Biochemist: The target is an OmpR/PhoB-type domain-containing protein from Actinomycetota.

Target sequence: MLRHMESPSENMDLSPTEMKVLRVLWEAHGKVLSRETLMRKAGLDVSSARRVDSSMVVLRRVLGPDSLRTVRQRGWMLTEEGHLLAKRFLGW

Starting minibinder: QNEEEEYEALQQLAEIILDFAERNGNEELMELFLDFYGEYLFDEEFARNRKLRKRKFKRLLKQGAKKRKLSKEEIEFFERAYDEFEEEIERQQQ

Structural biologist: Every structure and binding outcome here is computed, not measured.

Biochemist: The first candidate is I16→E + A47→D. Binder I16 has no steady target contact, and A47 grazes target R72. Is this a poorer predicted binder than the starting one?

Structural biologist: Yes, far poorer. D47 forms a salt bridge with R72, but binder E8 loses its bridge to target R60. E16 stays out of contact, and might unsettle the fold by replacing a hydrophobic residue. We keep only improvements, so the start remains the working design.

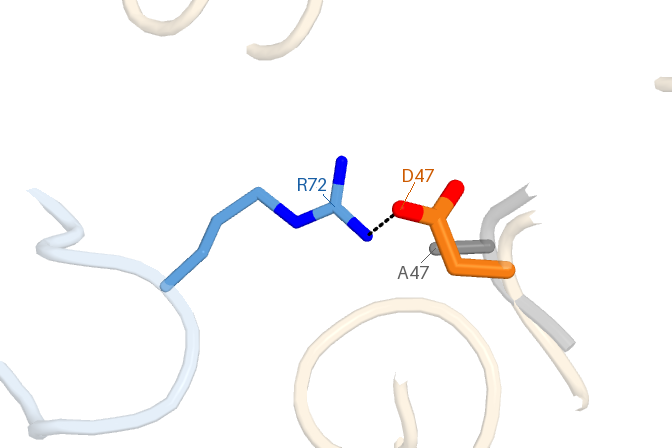
A47→D beside target R72, with the old side chain gray, the new one orange and target residues blue. Each close-up shows one of several predicted models, with close polar atoms joined by dashes; the description keeps to bonds found in a majority of the models.

Biochemist: Y7, in the binder's first helix, rests against target T70 and R72. What does Y7→F do to predicted affinity?

Structural biologist: Raises it, and this becomes the working design. F7 keeps those contacts, while binder E3 gains a salt bridge to R72. The ring apparently suffices, and a hydroxyl may be costly to bury here.

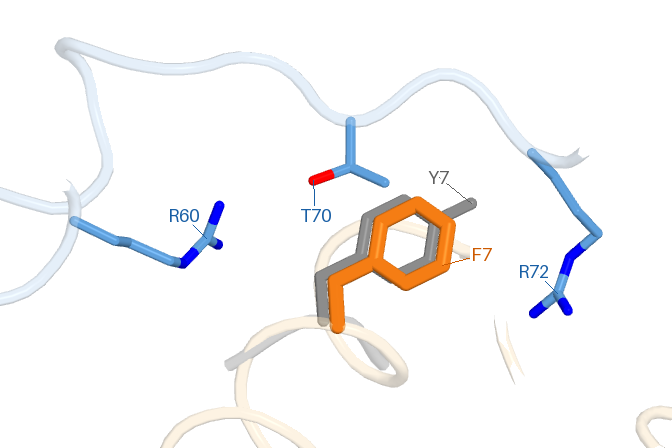
Y7→F with target R60, T70 and R72.

Biochemist: Neither binder E22 nor E31 now contacts the target steadily. What does E22→M + E31→N do to modelled binding?

Structural biologist: It weakens it greatly. No reliable bound arrangement emerges, so contacts can't explain why.

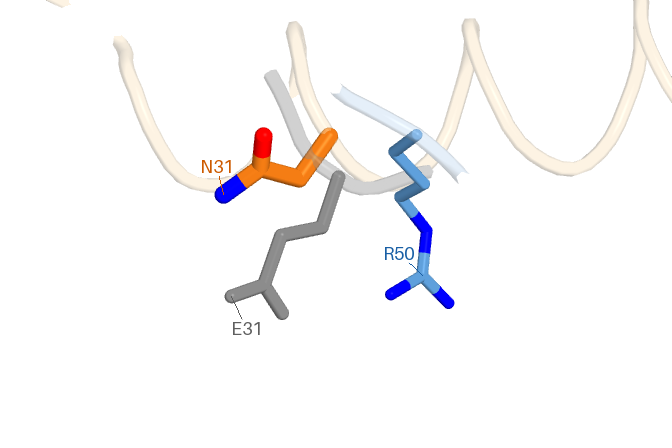
E31→N with target R50.

Biochemist: Consider L18→I + E31→N, where binder L18 touches target V57. Does it raise, lower or preserve predicted binding?

Structural biologist: Preserves it. I18 still meets V57, as suits a similar hydrophobic residue, and N31 lies against target R50. Since N31 is tolerated here, suspicion for the previous result shifts toward M22.

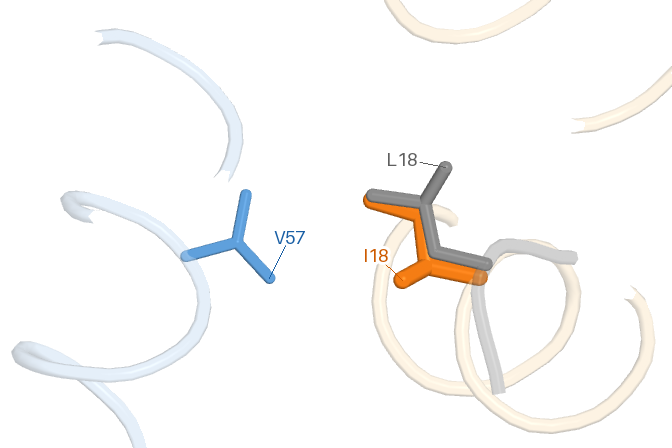
L18→I with target V57.

Biochemist: Binder E6 forms a salt bridge with target R72, and E15 leans on target R61. Is E6→D + E15→D predicted to bind more poorly than the working design?

Structural biologist: Yes, much more poorly, with no trustworthy placement on the target. Aspartate keeps the charge but has less reach and favors helices less, which could matter at either position.

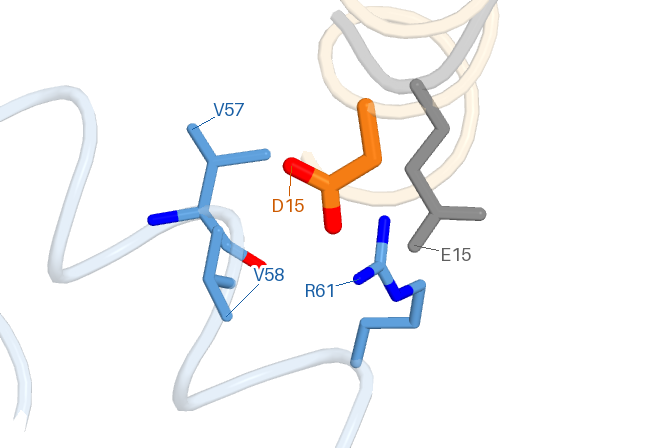
E15→D, with the variant overlaid on the earlier pose, near target V57, V58 and R61.

Biochemist: L41, in the binder's second helix, contacts target T70 and W76 and makes a backbone-to-backbone hydrogen bond with Q73. Binder Q63 has no steady contact. What does L41→I + Q63→R do to computed affinity?

Structural biologist: Raises it, so both substitutions join the working design. I41 keeps leucine's contacts, R63 stays off the target, and binder Y40 stops nestling against target R72. Isoleucine may fit better, or arginine may help the fold, but the contacts don't settle it.

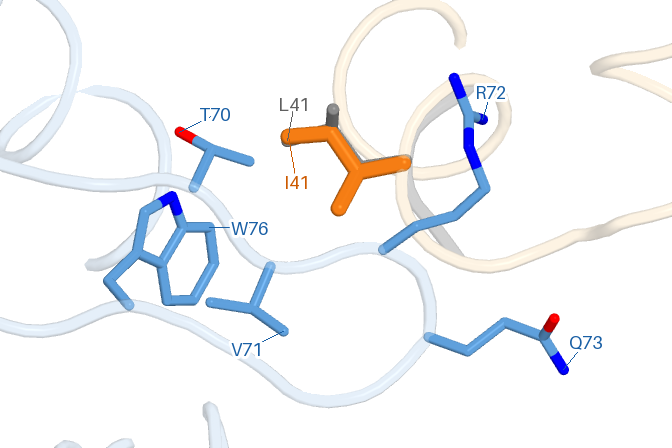
L41→I with target T70, V71, R72, Q73 and W76.

Biochemist: Binder E8 pairs with target R60. What does E8→D do to predicted binding?

Structural biologist: Nothing notable. D8 keeps the salt bridge, so a shorter acid evidently reaches. We retain E8.

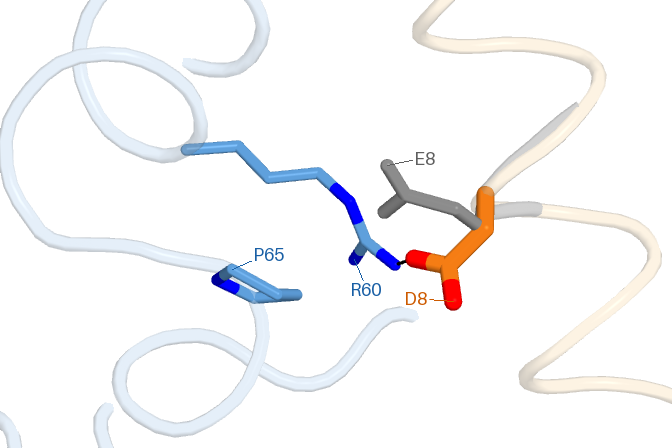
E8→D with target R60 and P65.

Biochemist: Consider Y37→R + I41→P. Binder Y37 covers target D53 and V57, while I41 holds target T70, Q73 and W76. Is modelled binding raised, lowered or preserved?

Structural biologist: Lowered sharply, with no convincing complex. Proline could distort the helix and its backbone bond to Q73, while arginine puts a charge beside hydrophobic V57. Either might be responsible.

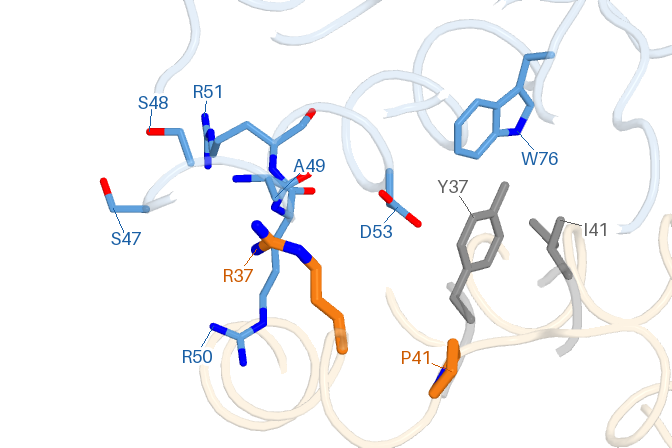
Y37→R + I41→P, overlaid on the earlier pose, with target S47, S48, A49, R50, R51, D53 and W76.

Biochemist: E22→W alters a first-helix position without steady target contact. Is it a poorer predicted binder?

Structural biologist: Yes, far poorer, and its position on the target becomes uncertain. There is no lost E22 contact to blame. With the methionine result, this suggests that hydrophobic side chains here favor some competing arrangement.

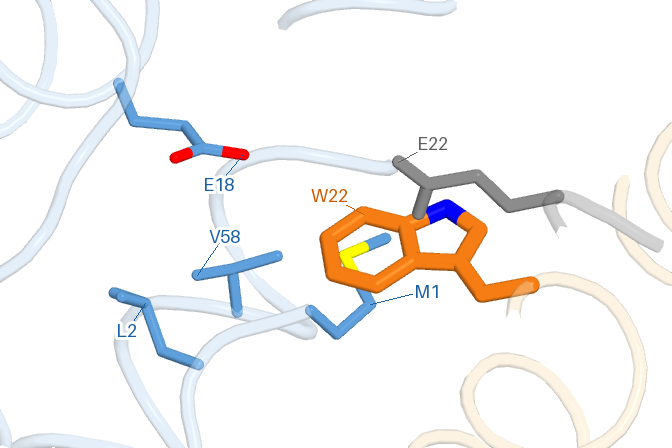
E22→W, overlaid on the earlier pose, with target M1, L2, E18 and V58.

Biochemist: Binder E3 bridges to target R72, and F42 nestles among target R35, Q73, R74, G75 and W76. What does E3→L + F42→L do to expected affinity?

Structural biologist: Lowers it greatly. L3 only brushes R72, and L42 keeps just Q73, although binder E31 gains a backbone hydrogen bond to target R50. Leucine probably can't fill the ring's space, but the lost salt bridge may also count.

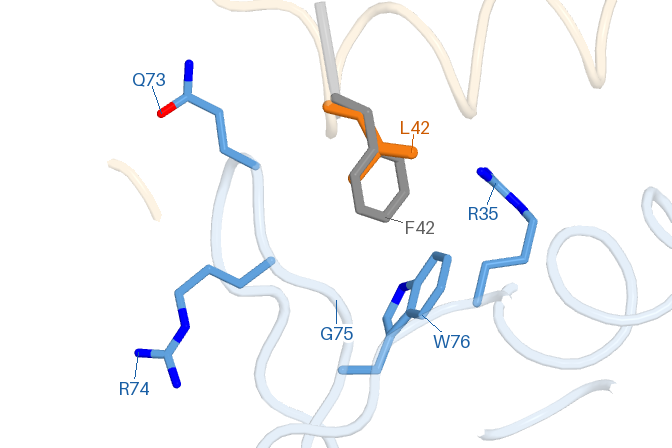
F42→L with target R35, Q73, R74, G75 and W76.

Biochemist: Back at the binder's noncontacting E22, what does E22→K do to predicted binding?

Structural biologist: Binding holds steady. K22 makes no lasting contact either. Binder D19 gains a salt bridge to target R61, while E31 leaves target R50. The negative charge at 22 seems dispensable.

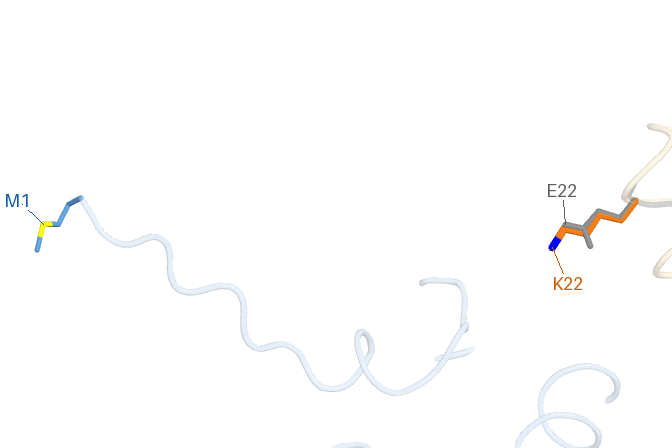
E22→K with target M1.

Biochemist: Consider A14→E + E15→Q. Binder A14 sits against target V57, and E15 against target R61. Does predicted binding rise, fall or hold?

Structural biologist: It falls steeply. E14 keeps V57 and bridges to target R60, but Q15 loses contact. Binder E3 and E8 lose their salt bridges, and Q11 its hydrogen bond to V57's backbone. New polar contacts from binder E3, E22 and Y37 don't compensate. Perhaps glutamate crowds a spot suited to alanine, though Q15 could share the blame.

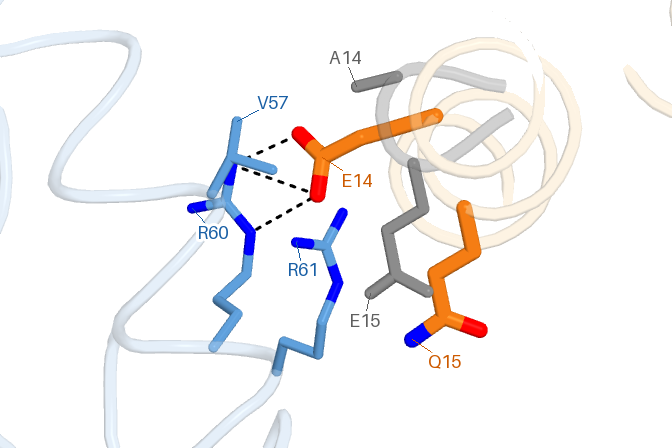
A14→E + E15→Q with target V57, R60 and R61.

Biochemist: Binder Y40 makes a backbone hydrogen bond to target R72, and I41 engages target T70, Q73 and W76. Is Y40→D + I41→M a poorer binder in the predictions?

Structural biologist: Yes, by a wide margin, and no dependable complex forms. Aspartate may weaken the helix, or flexible methionine may fit less snugly than a branched side chain.

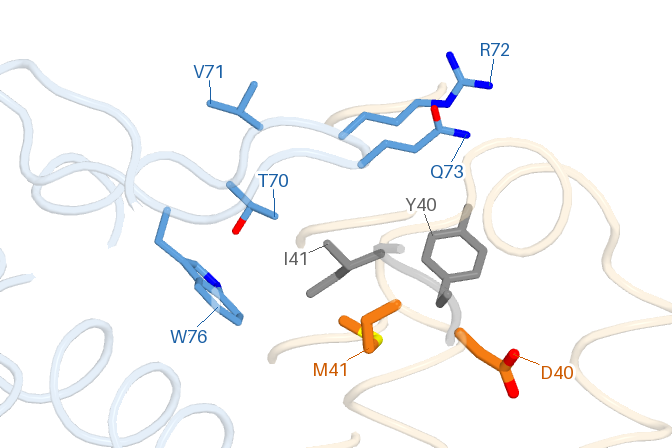
Y40→D + I41→M with target T70, V71, R72, Q73 and W76.

Biochemist: Binder E4 now only skims target R60 and P65, while Y40 has that bond to R72. What does E4→Y + Y40→Q do to modelled affinity?

Structural biologist: Lowers it substantially. Y4 reaches target R69, but Q40 loses steady contact. Both candidates that replace Y40 suffer, hinting that its ring helps position the backbone, though neither isolates it.

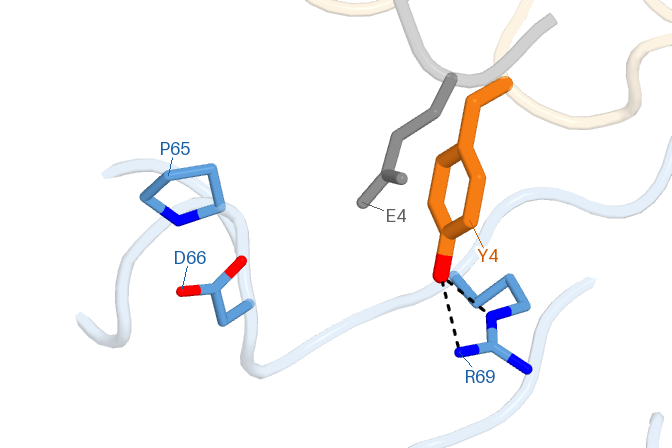
E4→Y with target P65, D66 and R69.

Biochemist: What does E6→D alone do to predicted binding, given E6's salt bridge to target R72?

Structural biologist: It weakens it greatly. D6 loses contact. Binder Y40 picks up interactions with R72, but I41 leaves target W76 and E31 leaves target R50. Glutamate's extra reach appears essential, which could also explain the earlier double-aspartate result.

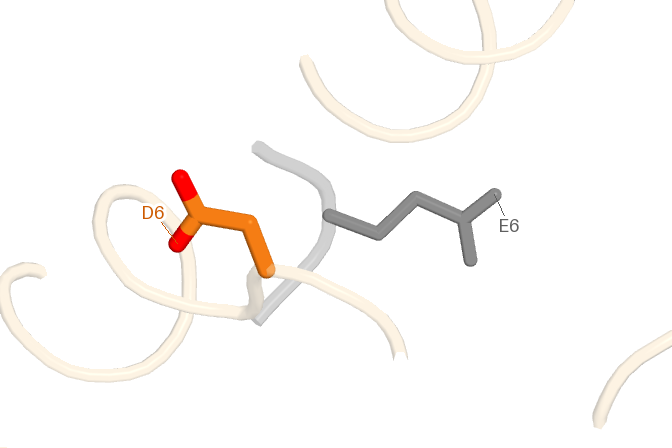
E6→D, with the old binder overlaid on the new pose and no target residue close enough to draw.

Biochemist: Consider E8→Q + D19→F. Binder E8 bridges to target R60, and D19 has no steady partner. Is computed binding raised, lowered or preserved?

Structural biologist: Preserved. Q8 merely grazes target R60 and P65, while F19 settles against target V57, V58 and R61, and binder L18 reaches target S54. New packing may offset the lost bridge, or that bridge may matter little.

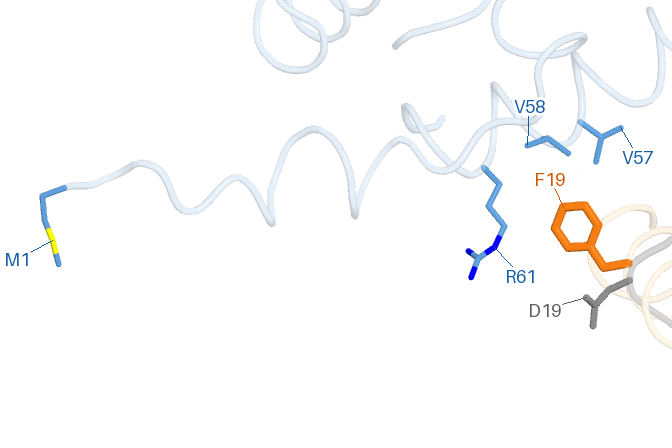
D19→F with target M1, V57, V58 and R61.

Biochemist: Binder Q11 lies against target V57 and R60, hydrogen bonding to V57's backbone. Binder L34 contacts target R50, D53 and S54. Is Q11→S + L34→Y a poorer predicted binder?

Structural biologist: Yes, much poorer. S11 bonds to R60 but gives up V57. Y34 keeps leucine's partners, yet binder D35 loses its salt bridge to R50, and I41 loses target W76. Serine may be too short, or tyrosine bulky enough to shift the helix.

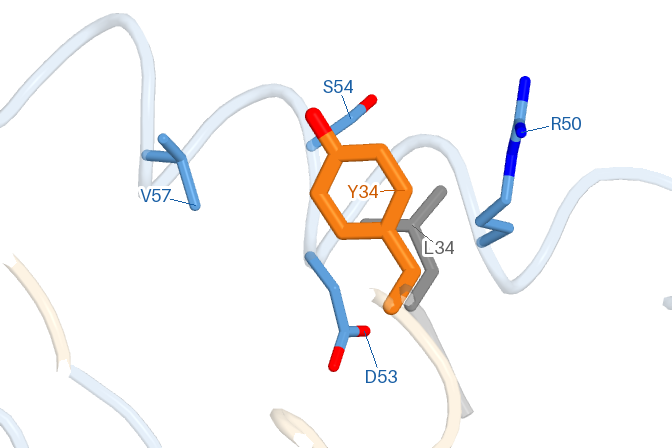
L34→Y with target R50, D53, S54 and V57.

Biochemist: And Q11→A alone, at that same contact with target V57 and R60? What happens to predicted affinity?

Structural biologist: It drops. A11 scarcely reaches R60, and the hydrogen bond is gone. As with serine, a short side chain seems unable to replace glutamine's combination of packing and bonding.

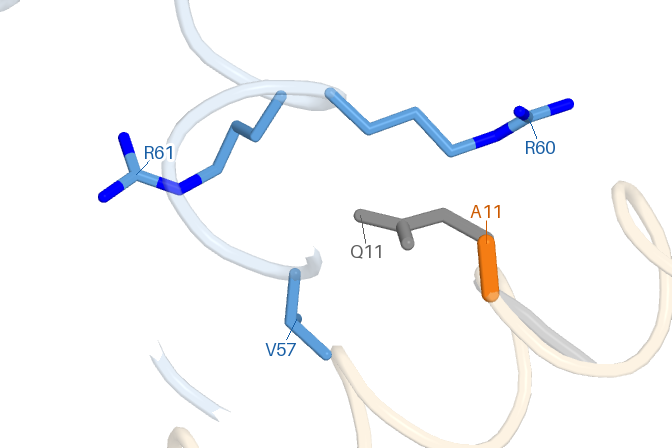
Q11→A with target V57, R60 and R61.

Biochemist: What does E22→R, again at the position lacking steady contact, do to modelled binding?

Structural biologist: Nothing notable. R22 just brushes target S54, and binder E31 leaves target R50. Arginine is as long as the hydrophobic replacements, so polarity probably matters more here than size.

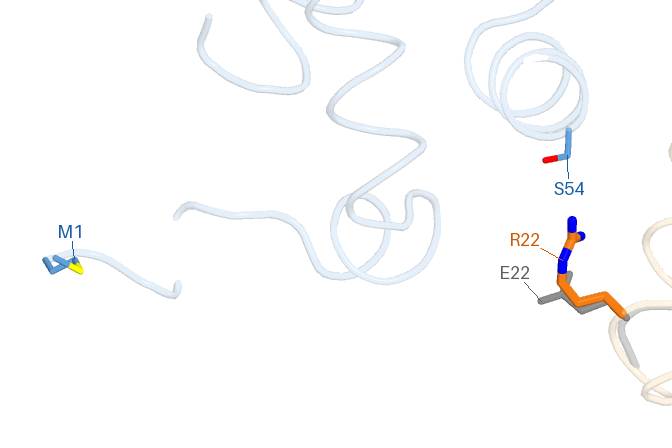
E22→R with target M1 and S54.

Biochemist: Which design is best overall?

Structural biologist: The working design, carrying Y7→F + L41→I + Q63→R. It is predicted to bind far better than the start, with a confidently modelled interface.

Final sequence: QNEEEEFEALQQLAEIILDFAERNGNEELMELFLDFYGEYIFDEEFARNRKLRKRKFKRLLKRGAKKRKLSKEEIEFFERAYDEFEEEIERQQQ

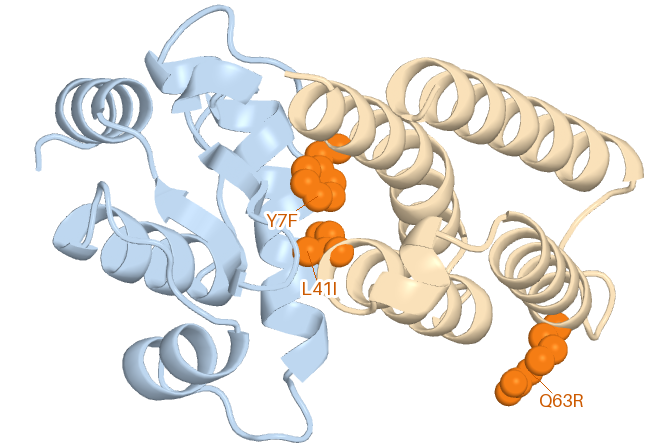
The final complex, with the target pale blue, the binder pale orange and the changed side chains as orange spheres.

Biochemist: What does this target want from a binder?

Structural biologist: The predictions favor snug hydrophobic packing flanked by acids that meet the target's arginines. Around the target's strands and loop, that means binder F7 against T70 and R72, branched I41 against T70 and W76, and probably aromatic rings at 40 and 42. Binder 6 needs glutamate's reach to R72, which E3 also engages.

Along the target's helix, the predictions favor glutamine at binder 11 to bond with V57's backbone. Binder A14, Y37 and leucine or isoleucine at 18 surround V57, while L34 and D35 meet target R50. Binder 8 accepts either acid opposite target R60, and 22 accepts either charge.

They argue against shortening E6 or Q11 and against hydrophobic residues at 22. Less certainly, since these come paired with other substitutions, they disfavor enlarging A14 or L34, shrinking F42, and proline or methionine at 41. A new salt bridge is no guarantee of better predicted binding when existing contacts give way.